# Side-chain recognition between a minibinder and a bacterial DUF4352 protein

The target is a bacterial DUF4352 domain-containing protein, possibly a single domain of it: MLHVKLPTALALSLALAGTLALSACDDDNAPEPQQEEASTPTDGDTAGAPTADCPATSVAATTPGGATLTLEHAAAVSLEGGAAYTVYLSDFAIDAASLSMFSTPSVPETGTLFTVSVTIFNAQGELPVLEAGQVVEADRPFGELTFIVTTNEGATFDGNSAGQQGTVTLTAVGDPVCGTVEYSDNVRSLSGSFLAPTRSF

The starting design is a 75-residue minibinder: SLHPPNRRAFRKYYGNKYFNIYILFSKVPDEKFREQAKEKLERLRDIIENDGSDEEAEEVLKELEELYKEYEASQ

Backbone model:
Amino acid sequence: MLHVKLPTALALSLALAGTLALSACDDDNAPEPQQEEASTPTDGDTAGAPTADCPATSVAATTPGGATLTLEHAAAVSLEGGAAYTVYLSDFAIDAASLSMFSTPSVPETGTLFTVSVTIFNAQGELPVLEAGQVVEADRPFGELTFIVTTNEGATFDGNSAGQQGTVTLTAVGDPVCGTVEYSDNVRSLSGSFLAPTRSF
Amino acid sequence: SLHPPNRRAFRKYYGNKYFNIYILFSKVPDEKFREQAKEKLERLRDIIENDGSDEEAEEVLKELEELYKEYEASQ
Repeated sequence: MLHVKLPTALALSLALAGTLALSACDDDNAPEPQQEEASTPTDGDTAGAPTADCPATSVAATTPGGATLTLEHAAAVSLEGGAAYTVYLSDFAIDAASLSMFSTPSVPETGTLFTVSVTIFNAQGELPVLEAGQVVEADRPFGELTFIVTTNEGATFDGNSAGQQGTVTLTAVGDPVCGTVEYSDNVRSLSGSFLAPTRSF
Repeated sequence: SLHPPNRRAFRKYYGNKYFNIYILFSKVPDEKFREQAKEKLERLRDIIENDGSDEEAEEVLKELEELYKEYEASQ
């Protein structure tokens, strides 16, 4: 195999929850990577246009800094095959084509960015393909599908949280990824729907 | 560390980046890029496991991004 040896990397990093690095020992549930255009391409540059199942982004938010606002912009990254979505929700425009897997988008001094990351944290080179209709709960143990939320208020990053609860429900997958989020912790909250043009890696 | 991490949130956040980047580089055919990524990913894992800081983790993420850009430019 052409990867780093997972047991040494993950078992130690996640040992507080037992032997998490061994959770995905022999499954290849991604032998069928779907092309991102699994549906027939349609005429139009209406990609990302709102529909009843995928309404325009509108997410009510409270921030760790105490602000209340509505996030009206979204963009996402995913791994090829529709796994490991990271959805960015913001009050400033994001160009999905410029997104990186390695860093968050630049946040203007007065801007607010929420990052909603949907994945399994202890995959053995295999991540579940996410599907429309899937409900993802916050705060699941390592090795289970879950999501986490972080916030940037300008340059101020807040990734700490207690009392995490809520769900992300996907209503469309691929490009765009659409869904709803209901989330709170001790310092932030999100409630609403998103339509996120998606860059795949 | 300038930002003492909440240990659970820190591990989830950087663990997610670790796994996604691990998978991304596993698809790179060029063995030299995979081996360089492996070394950086091992550093990131150590930071996650050993009371590291946000700043240390972000520095490794920047190195991985530069490595991936080098790979893309070589295509």

The site combines target strand residues such as L79, F157 and F201, loops carrying F102, F121 and L127, and a helical stretch around L10. The binder meets it mainly with helix 1, joined by part of helix 3. All structures and binding outcomes here are computed predictions, and none comes from an experiment.

Each candidate makes one or more swaps in the binder and is compared with the baseline, the best design up to that point.

## 1. Y68A

Binder Y68, in helix 3, packs against target F102. The first candidate trims it to alanine.

Computed binding goes down sharply, and the starting design stays as the baseline. No reliable pose emerges. Alanine's methyl group probably cannot replace the broad surface that tyrosine offers the exposed phenyl ring.

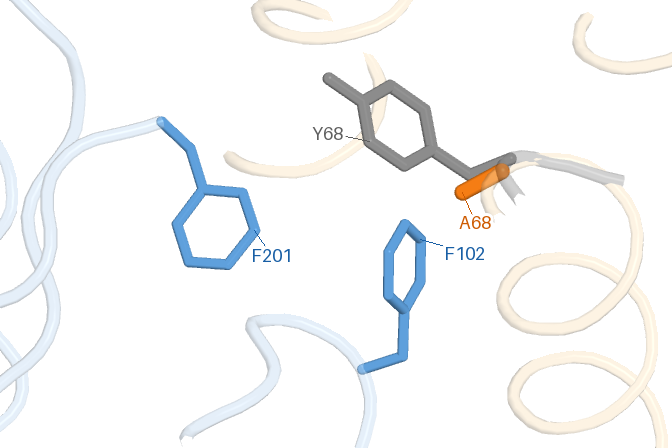
Y68A near target F102 and F201, with the variant laid onto the earlier pose; in close-ups the old side chain is gray, the new one orange and target residues blue. Each close-up shows one of several predicted models, with close polar atoms joined by dashes; the text counts only contacts that most of the models share.

## 2. E65Y

Also in helix 3, binder E65 hydrogen-bonds to target S100 and lies against target F102. Here it becomes tyrosine.

The swap is predicted to impair binding severely and is dropped. The complex cannot be placed with confidence. A bulky ring may be unable to reproduce glutamate's polar contact with the serine.

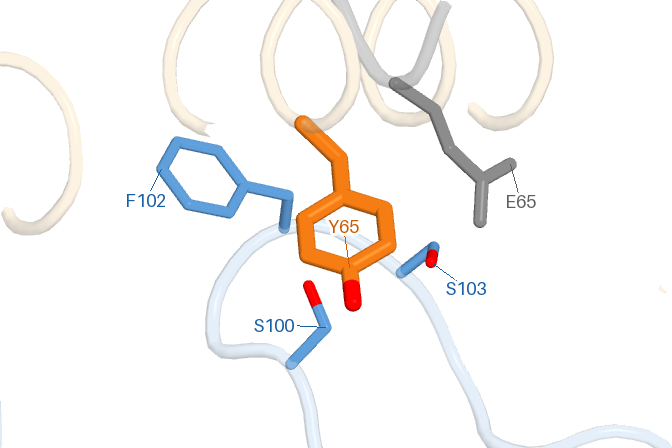
E65Y with target S100, F102 and S103.

## 3. E65Q

The same glutamate, with its contacts to target S100 and F102, is now exchanged for its amide counterpart.

Predicted affinity is lower, though the loss is smaller than with tyrosine, and E65 stays. The pose is again uncertain. Glutamine keeps the shape but lacks the charge, so the two swaps together suggest that both matter, perhaps because a carboxylate accepts the serine's hydrogen bond more strongly.

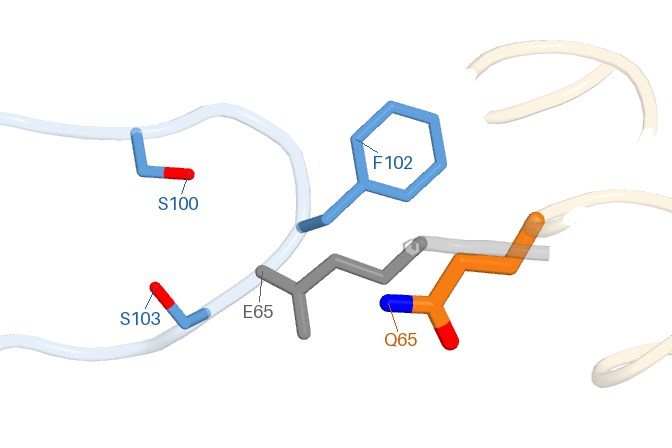
E65Q beside target S100, F102 and S103.

## 4. N6D

Binder N6, in the loop before helix 1, rests against target N160. Aspartate adds a negative charge with almost no change in shape.

Computed binding goes up substantially, and this candidate becomes the baseline. The pose shifts, leaving D6 only grazing target G159, N160 and S161. These light contacts do not explain the gain. Aspartate often stabilizes the start of a helix, which is one possible contribution.

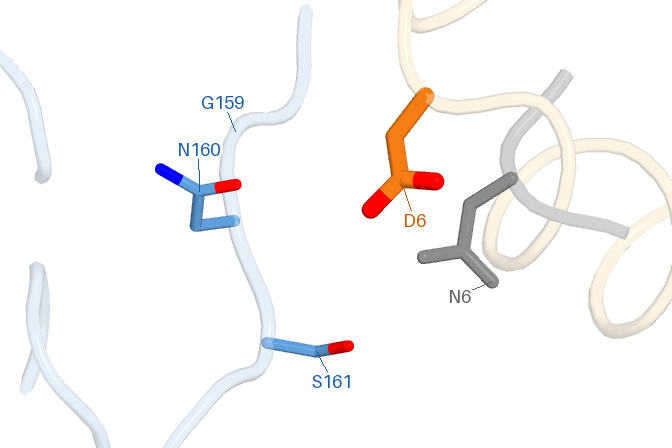
N6D with target G159, N160 and S161.

## 5. K17L and I21V

Both swaps lie in binder helix 1. K17 brushes target M101, F102 and S103, while I21 packs against target F102.

The modelled interface deteriorates, so neither swap is kept. L17 and V21 touch the same residues as their predecessors, but the binder moves: its F19 gains target A123 and its E65 loses the hydrogen bond to target S100. That lost bond may contribute, although neither swap can be singled out as the cause.

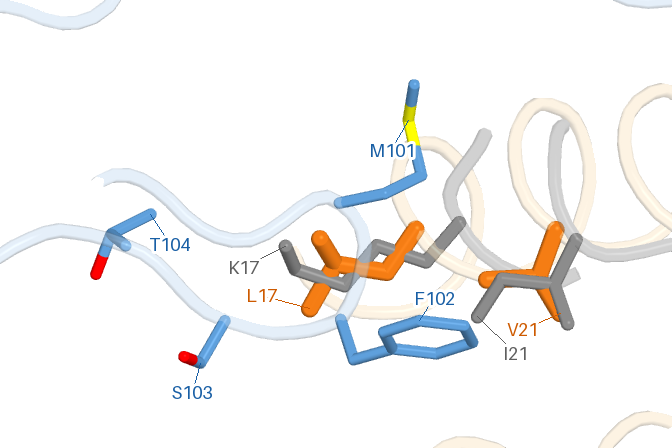
K17L and I21V against target M101, F102, S103 and T104.

## 6. R8Q, R11Q, I23M and K38Y

In binder helix 1, R8 forms a salt bridge with target D139 and I23 packs against target L79. R11 in the same helix and K38 in helix 2 have no lasting contact with the target.

The combination is predicted to improve binding, and all four swaps enter the baseline. In the shifted pose, M23 lies against target L127, while Q8, Q11 and Y38 make no stable contact. Binder K12 leaves target I148.

The R8 salt bridge appears dispensable in this setting. Flexible methionine may suit the hydrophobic surface around target L127, but three positive charges disappear at the same time, so the credit cannot be assigned.

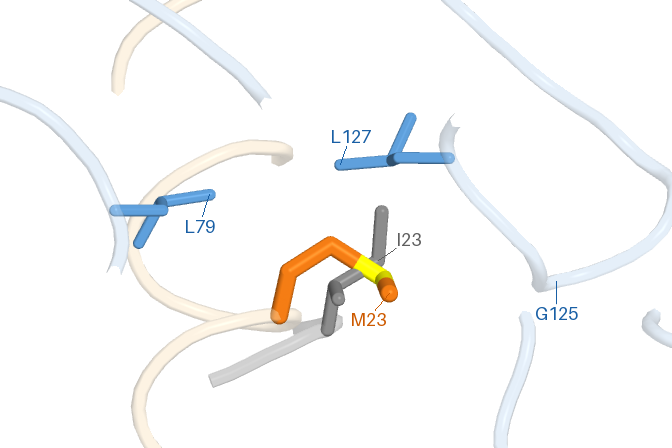
I23M among target L79, G125 and L127.

## 7. Y22T and L24A

Two helix 1 side chains are shortened. Binder Y22 has no persistent target contact in the baseline, whereas L24 nestles against target L79, F102 and F201.

Predicted affinity is much lower, and the pair is discarded. No dependable pose is found. Losing leucine from a hydrophobic cluster is the likelier cause, though threonine's weak preference for helices could add to it.

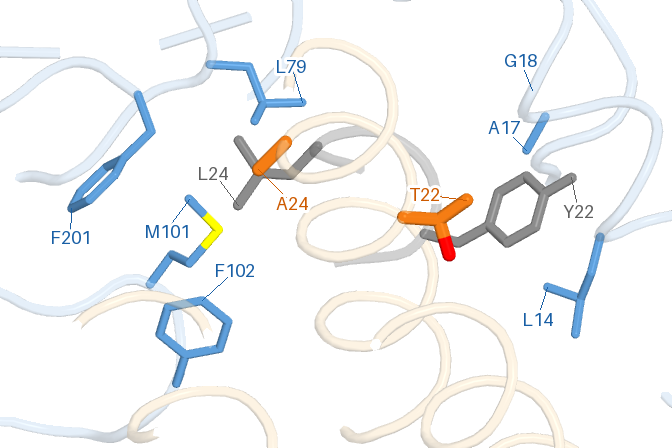
Y22T and L24A, with target residues including L14, L79, F102 and F201.

## 8. L2V

Binder L2, in the N-terminal loop, makes no regular contact with the target. It is replaced by the smaller valine.

Computed binding is essentially unchanged, and the baseline keeps leucine. V2 also stays clear of the target, which plausibly explains the indifference.

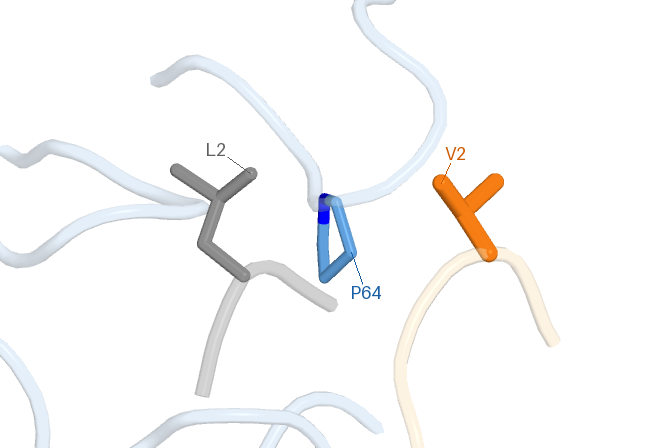
L2V near target P64, with the old binder laid onto the new pose.

## 9. K17L and K27Q

Two lysines in binder helix 1 are neutralized. K17 skims target M101, F102 and S103, and K27 lightly touches target E80 and F201.

This candidate is predicted to diminish binding greatly and is set aside. L17 keeps the same faint contacts, and Q27 brushes target L79, E80 and F201. As the pose moves, binder Y13 gains target T104 and binder M23 gains target L79, while binder F19 loses target L127.

The contacts offer no clear explanation. K17L has now appeared in two weaker candidates, which casts suspicion on it without isolating it.

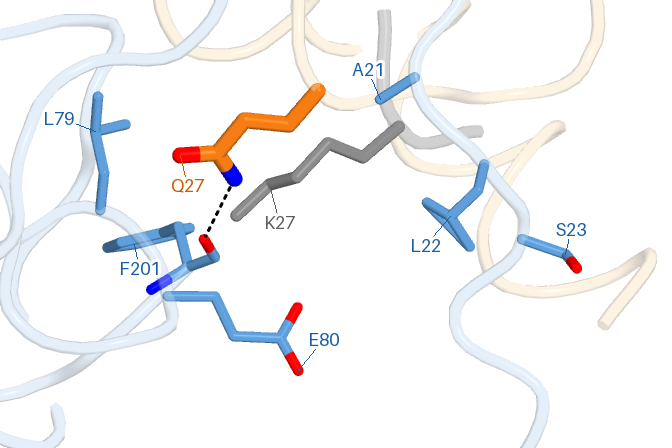
K27Q with target residues including L79, E80 and F201.

## 10. I21V and M23L

In helix 1, binder I21 sits against target F102 and binder M23 against target L127. Both replacements remain hydrophobic.

The modelled interface deteriorates markedly, and the baseline stands. V21 still meets target F102, L23 touches target L79 and L127, and binder K12 regains target I148 in an altered pose. The retained contacts do not account for the loss. Shorter valine or branched leucine may simply fit less well.

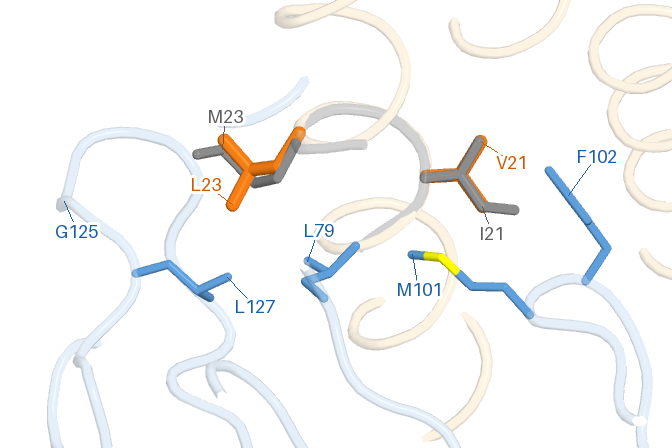
M23L and I21V with target L79, M101, F102, G125 and L127.

## 11. D6E, Q11K, K27M and L61I

These swaps span the binder. Loop residue D6 grazes target N160; in helix 1, Q11 has no steady partner and K27 brushes target E80 and F201; in helix 3, L61 just reaches target F102.

Computed binding goes down steeply, and none is carried forward. E6, K11 and I61 have no stable target contacts. M27 now skims target T150 and F157, suggesting that the binder has moved away from its earlier seat. Any of the four swaps could be responsible.

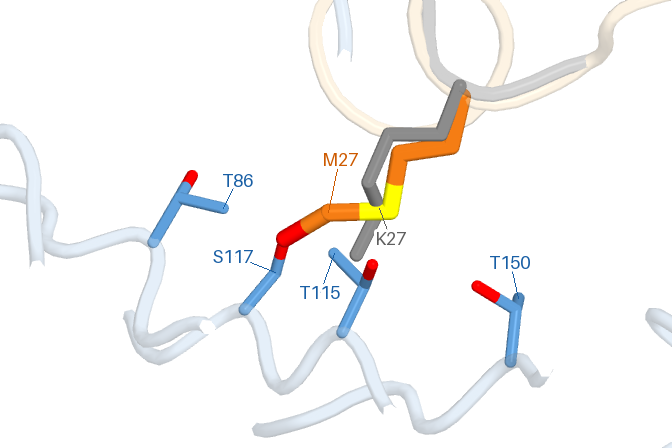
K27M with target T86, T115, S117 and T150, the old binder laid onto the new pose.

## 12. P4F and K27Q

Binder P4, in the N-terminal loop, has no sustained target contact. K27, in helix 1, lightly touches target E80 and F201.

Together the swaps are predicted to boost binding, and they join the baseline. The pose adjusts, with F4 packing against target F157. Q27 rests on target L79 and hydrogen-bonds to the backbone of target F201, while binder F19 gains target L14.

An aromatic pairing and a neutral amide bonded to backbone are both plausible contributors. K27Q also appeared in candidate 9, so its value may depend on its companions, or K17L may have masked it there.

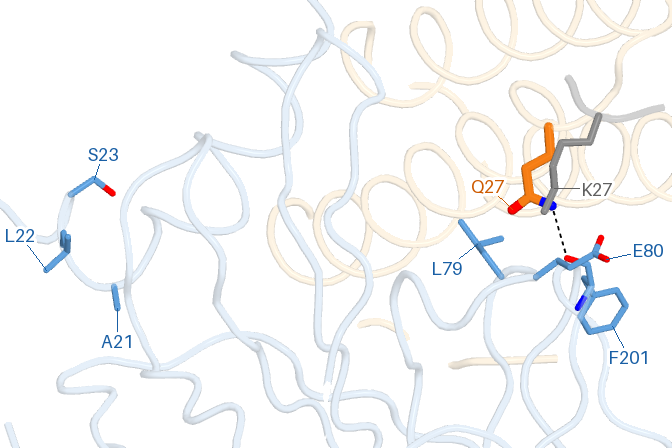
K27Q beside target residues including L79, E80 and F201.

## 13. H3K and D51G

In the baseline, binder loop residue H3 forms backbone-to-backbone hydrogen bonds with target A155 and F157 and packs against target T156. D51, in another binder loop, has no steady target partner.

Predicted affinity is lower, so both original residues remain. K3 bonds through its backbone to target G159 instead, and G51 stays out of contact. With the shift, binder N16 gains target F121 and binder Y68 gains target F201, but binder F19 loses target L14.

Histidine may help align the N-terminus along the target strand, although extra flexibility from glycine could also be costly.

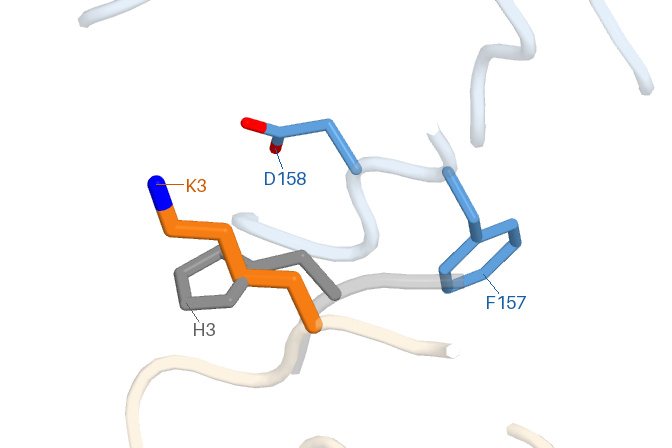
H3K with target F157 and D158, the old binder laid onto the new pose.

## 14. S26G and Q27R

These swaps are neighbors in helix 1. Binder S26 grazes target G125, and Q27 touches target L79 and bonds to the backbone of target F201.

Computed binding holds about level, and the baseline is retained. G26 has no lasting contact. R27 still packs against target L79 but bonds to the backbone of target E80. The pose changes, with binder K12 gaining a hydrogen bond to the target G159 backbone and binder F19 losing target L14.

Arginine seems able to fill glutamine's role here, though gains and losses may be cancelling.

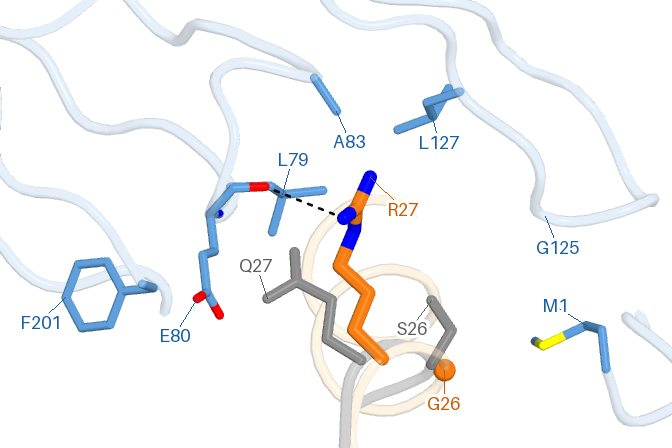
Q27R and S26G with target residues including L79, E80, G125 and F201.

## 15. D6L, Q8M, K17T and F25M

Binder loop residue D6 brushes target N160. In helix 1, Q8 grazes target A17 and N160, and F25 packs against target F102. K17, in the same helix, now lies on target S103 and hydrogen-bonds to target T104.

The set is predicted to impair binding heavily and is not adopted. In a displaced pose, L6, M8 and T17 lack stable contacts, while M25 still meets target F102. Threonine is probably too short to reach as lysine does, but losing the aspartate or the aromatic ring could matter as much.

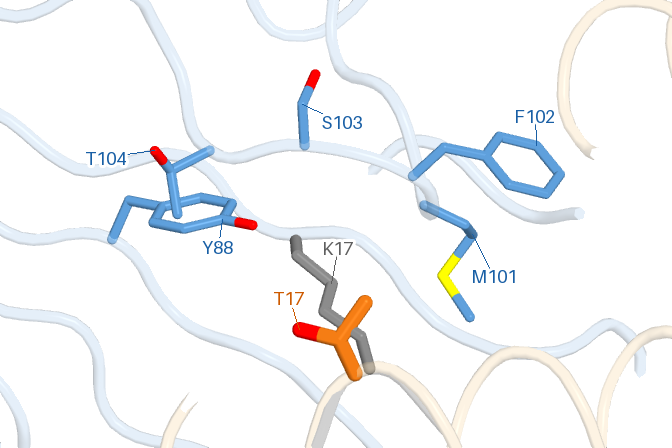
K17T with target Y88, M101, F102, S103 and T104.

## 16. Y13L and M23L

Two helix 1 residues become leucine. Binder Y13 hydrogen-bonds to target T104 and packs against target T104 and F157. Binder M23 spans target L79, G125 and L127.

Computed binding goes down a long way, and the baseline is unchanged. L13 keeps only target F157, and L23 keeps target L79 and L127 but misses G125. The pose shifts, separating binder Y18 from target L10 and binder F19 from target L14.

Leucine has no hydroxyl to replace tyrosine's, a likely cost. M23L also features in its second large predicted loss, though again with a companion swap.

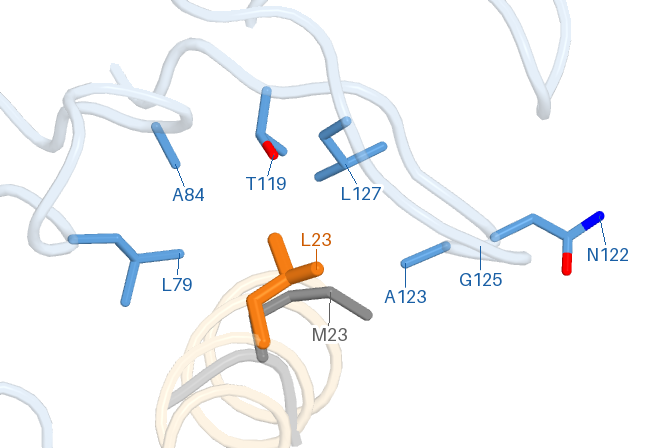
M23L with target residues including L79, G125 and L127.

## 17. F19I

Binder F19, in helix 1, packs against target L10, L14, F121 and F142. Isoleucine offers a smaller, branched hydrophobic group.

The modelled interface deteriorates sharply, so phenylalanine stays. Of those partners, I19 retains only target F121. The binder moves, and its K12 gains a hydrogen bond to the target G159 backbone, without making up the loss. The broad ring is probably needed to bridge the target's helical leucines and loop phenylalanines.

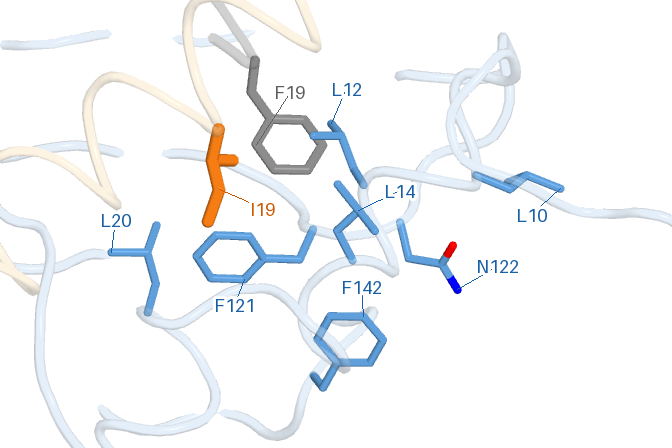
F19I among target residues including L10, L14, F121 and F142.

## The resulting design

The best design overall is candidate 12: SLHFPDRQAFQKYYGNKYFNIYMLFSQVPDEKFREQAYEKLERLRDIIENDGSDEEAEEVLKELEELYKEYEASQ

It carries P4F, N6D, R8Q, R11Q, I23M, K27Q and K38Y. Its predicted binding is much stronger than that of the starting design, and its interface is modelled with confidence.

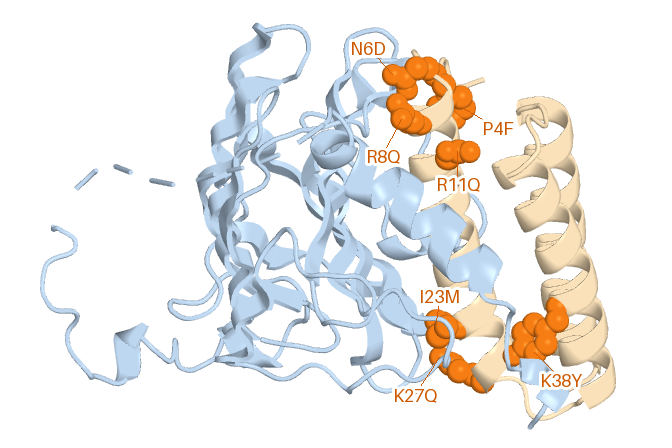
The whole final complex, with the target pale blue, the binder pale orange and side chains that differ from the start as orange spheres.

## What the target wants from a binder

The predictions favor a hydrophobic helix face with large, well-fitted side chains. Target F102 is surrounded by binder I21, L24, F25, L64, E65 and Y68, and L24 also reaches target L79, M101 and F201. On another part of the site, binder F19 links target L10 and L14 to target F121 and F142. Single swaps support aromatic bulk at binder positions 19 and 68. Combined swaps suggest keeping isoleucine at 21, methionine at 23 and leucine at 24.

Around this core, the models favor specific polar groups. Single swaps support binder D6 and E65, although D6 has little target contact and the E65 bond to target S100 is not evident in the final model. Less direct evidence supports binder Y13 and K17, which both bond to target T104, and a long polar residue such as glutamine or arginine at 27 to reach target backbone. At the N-terminus, the preferred arrangement has binder H3 paired with target backbone and binder F4 against target F157.

The predictions argue against shrinking the hydrophobic anchors, replacing E65 with glutamine or tyrosine, and assuming that similar hydrophobic residues are interchangeable. Leucine at binder position 17 or 23 also merits caution, though neither is tested alone.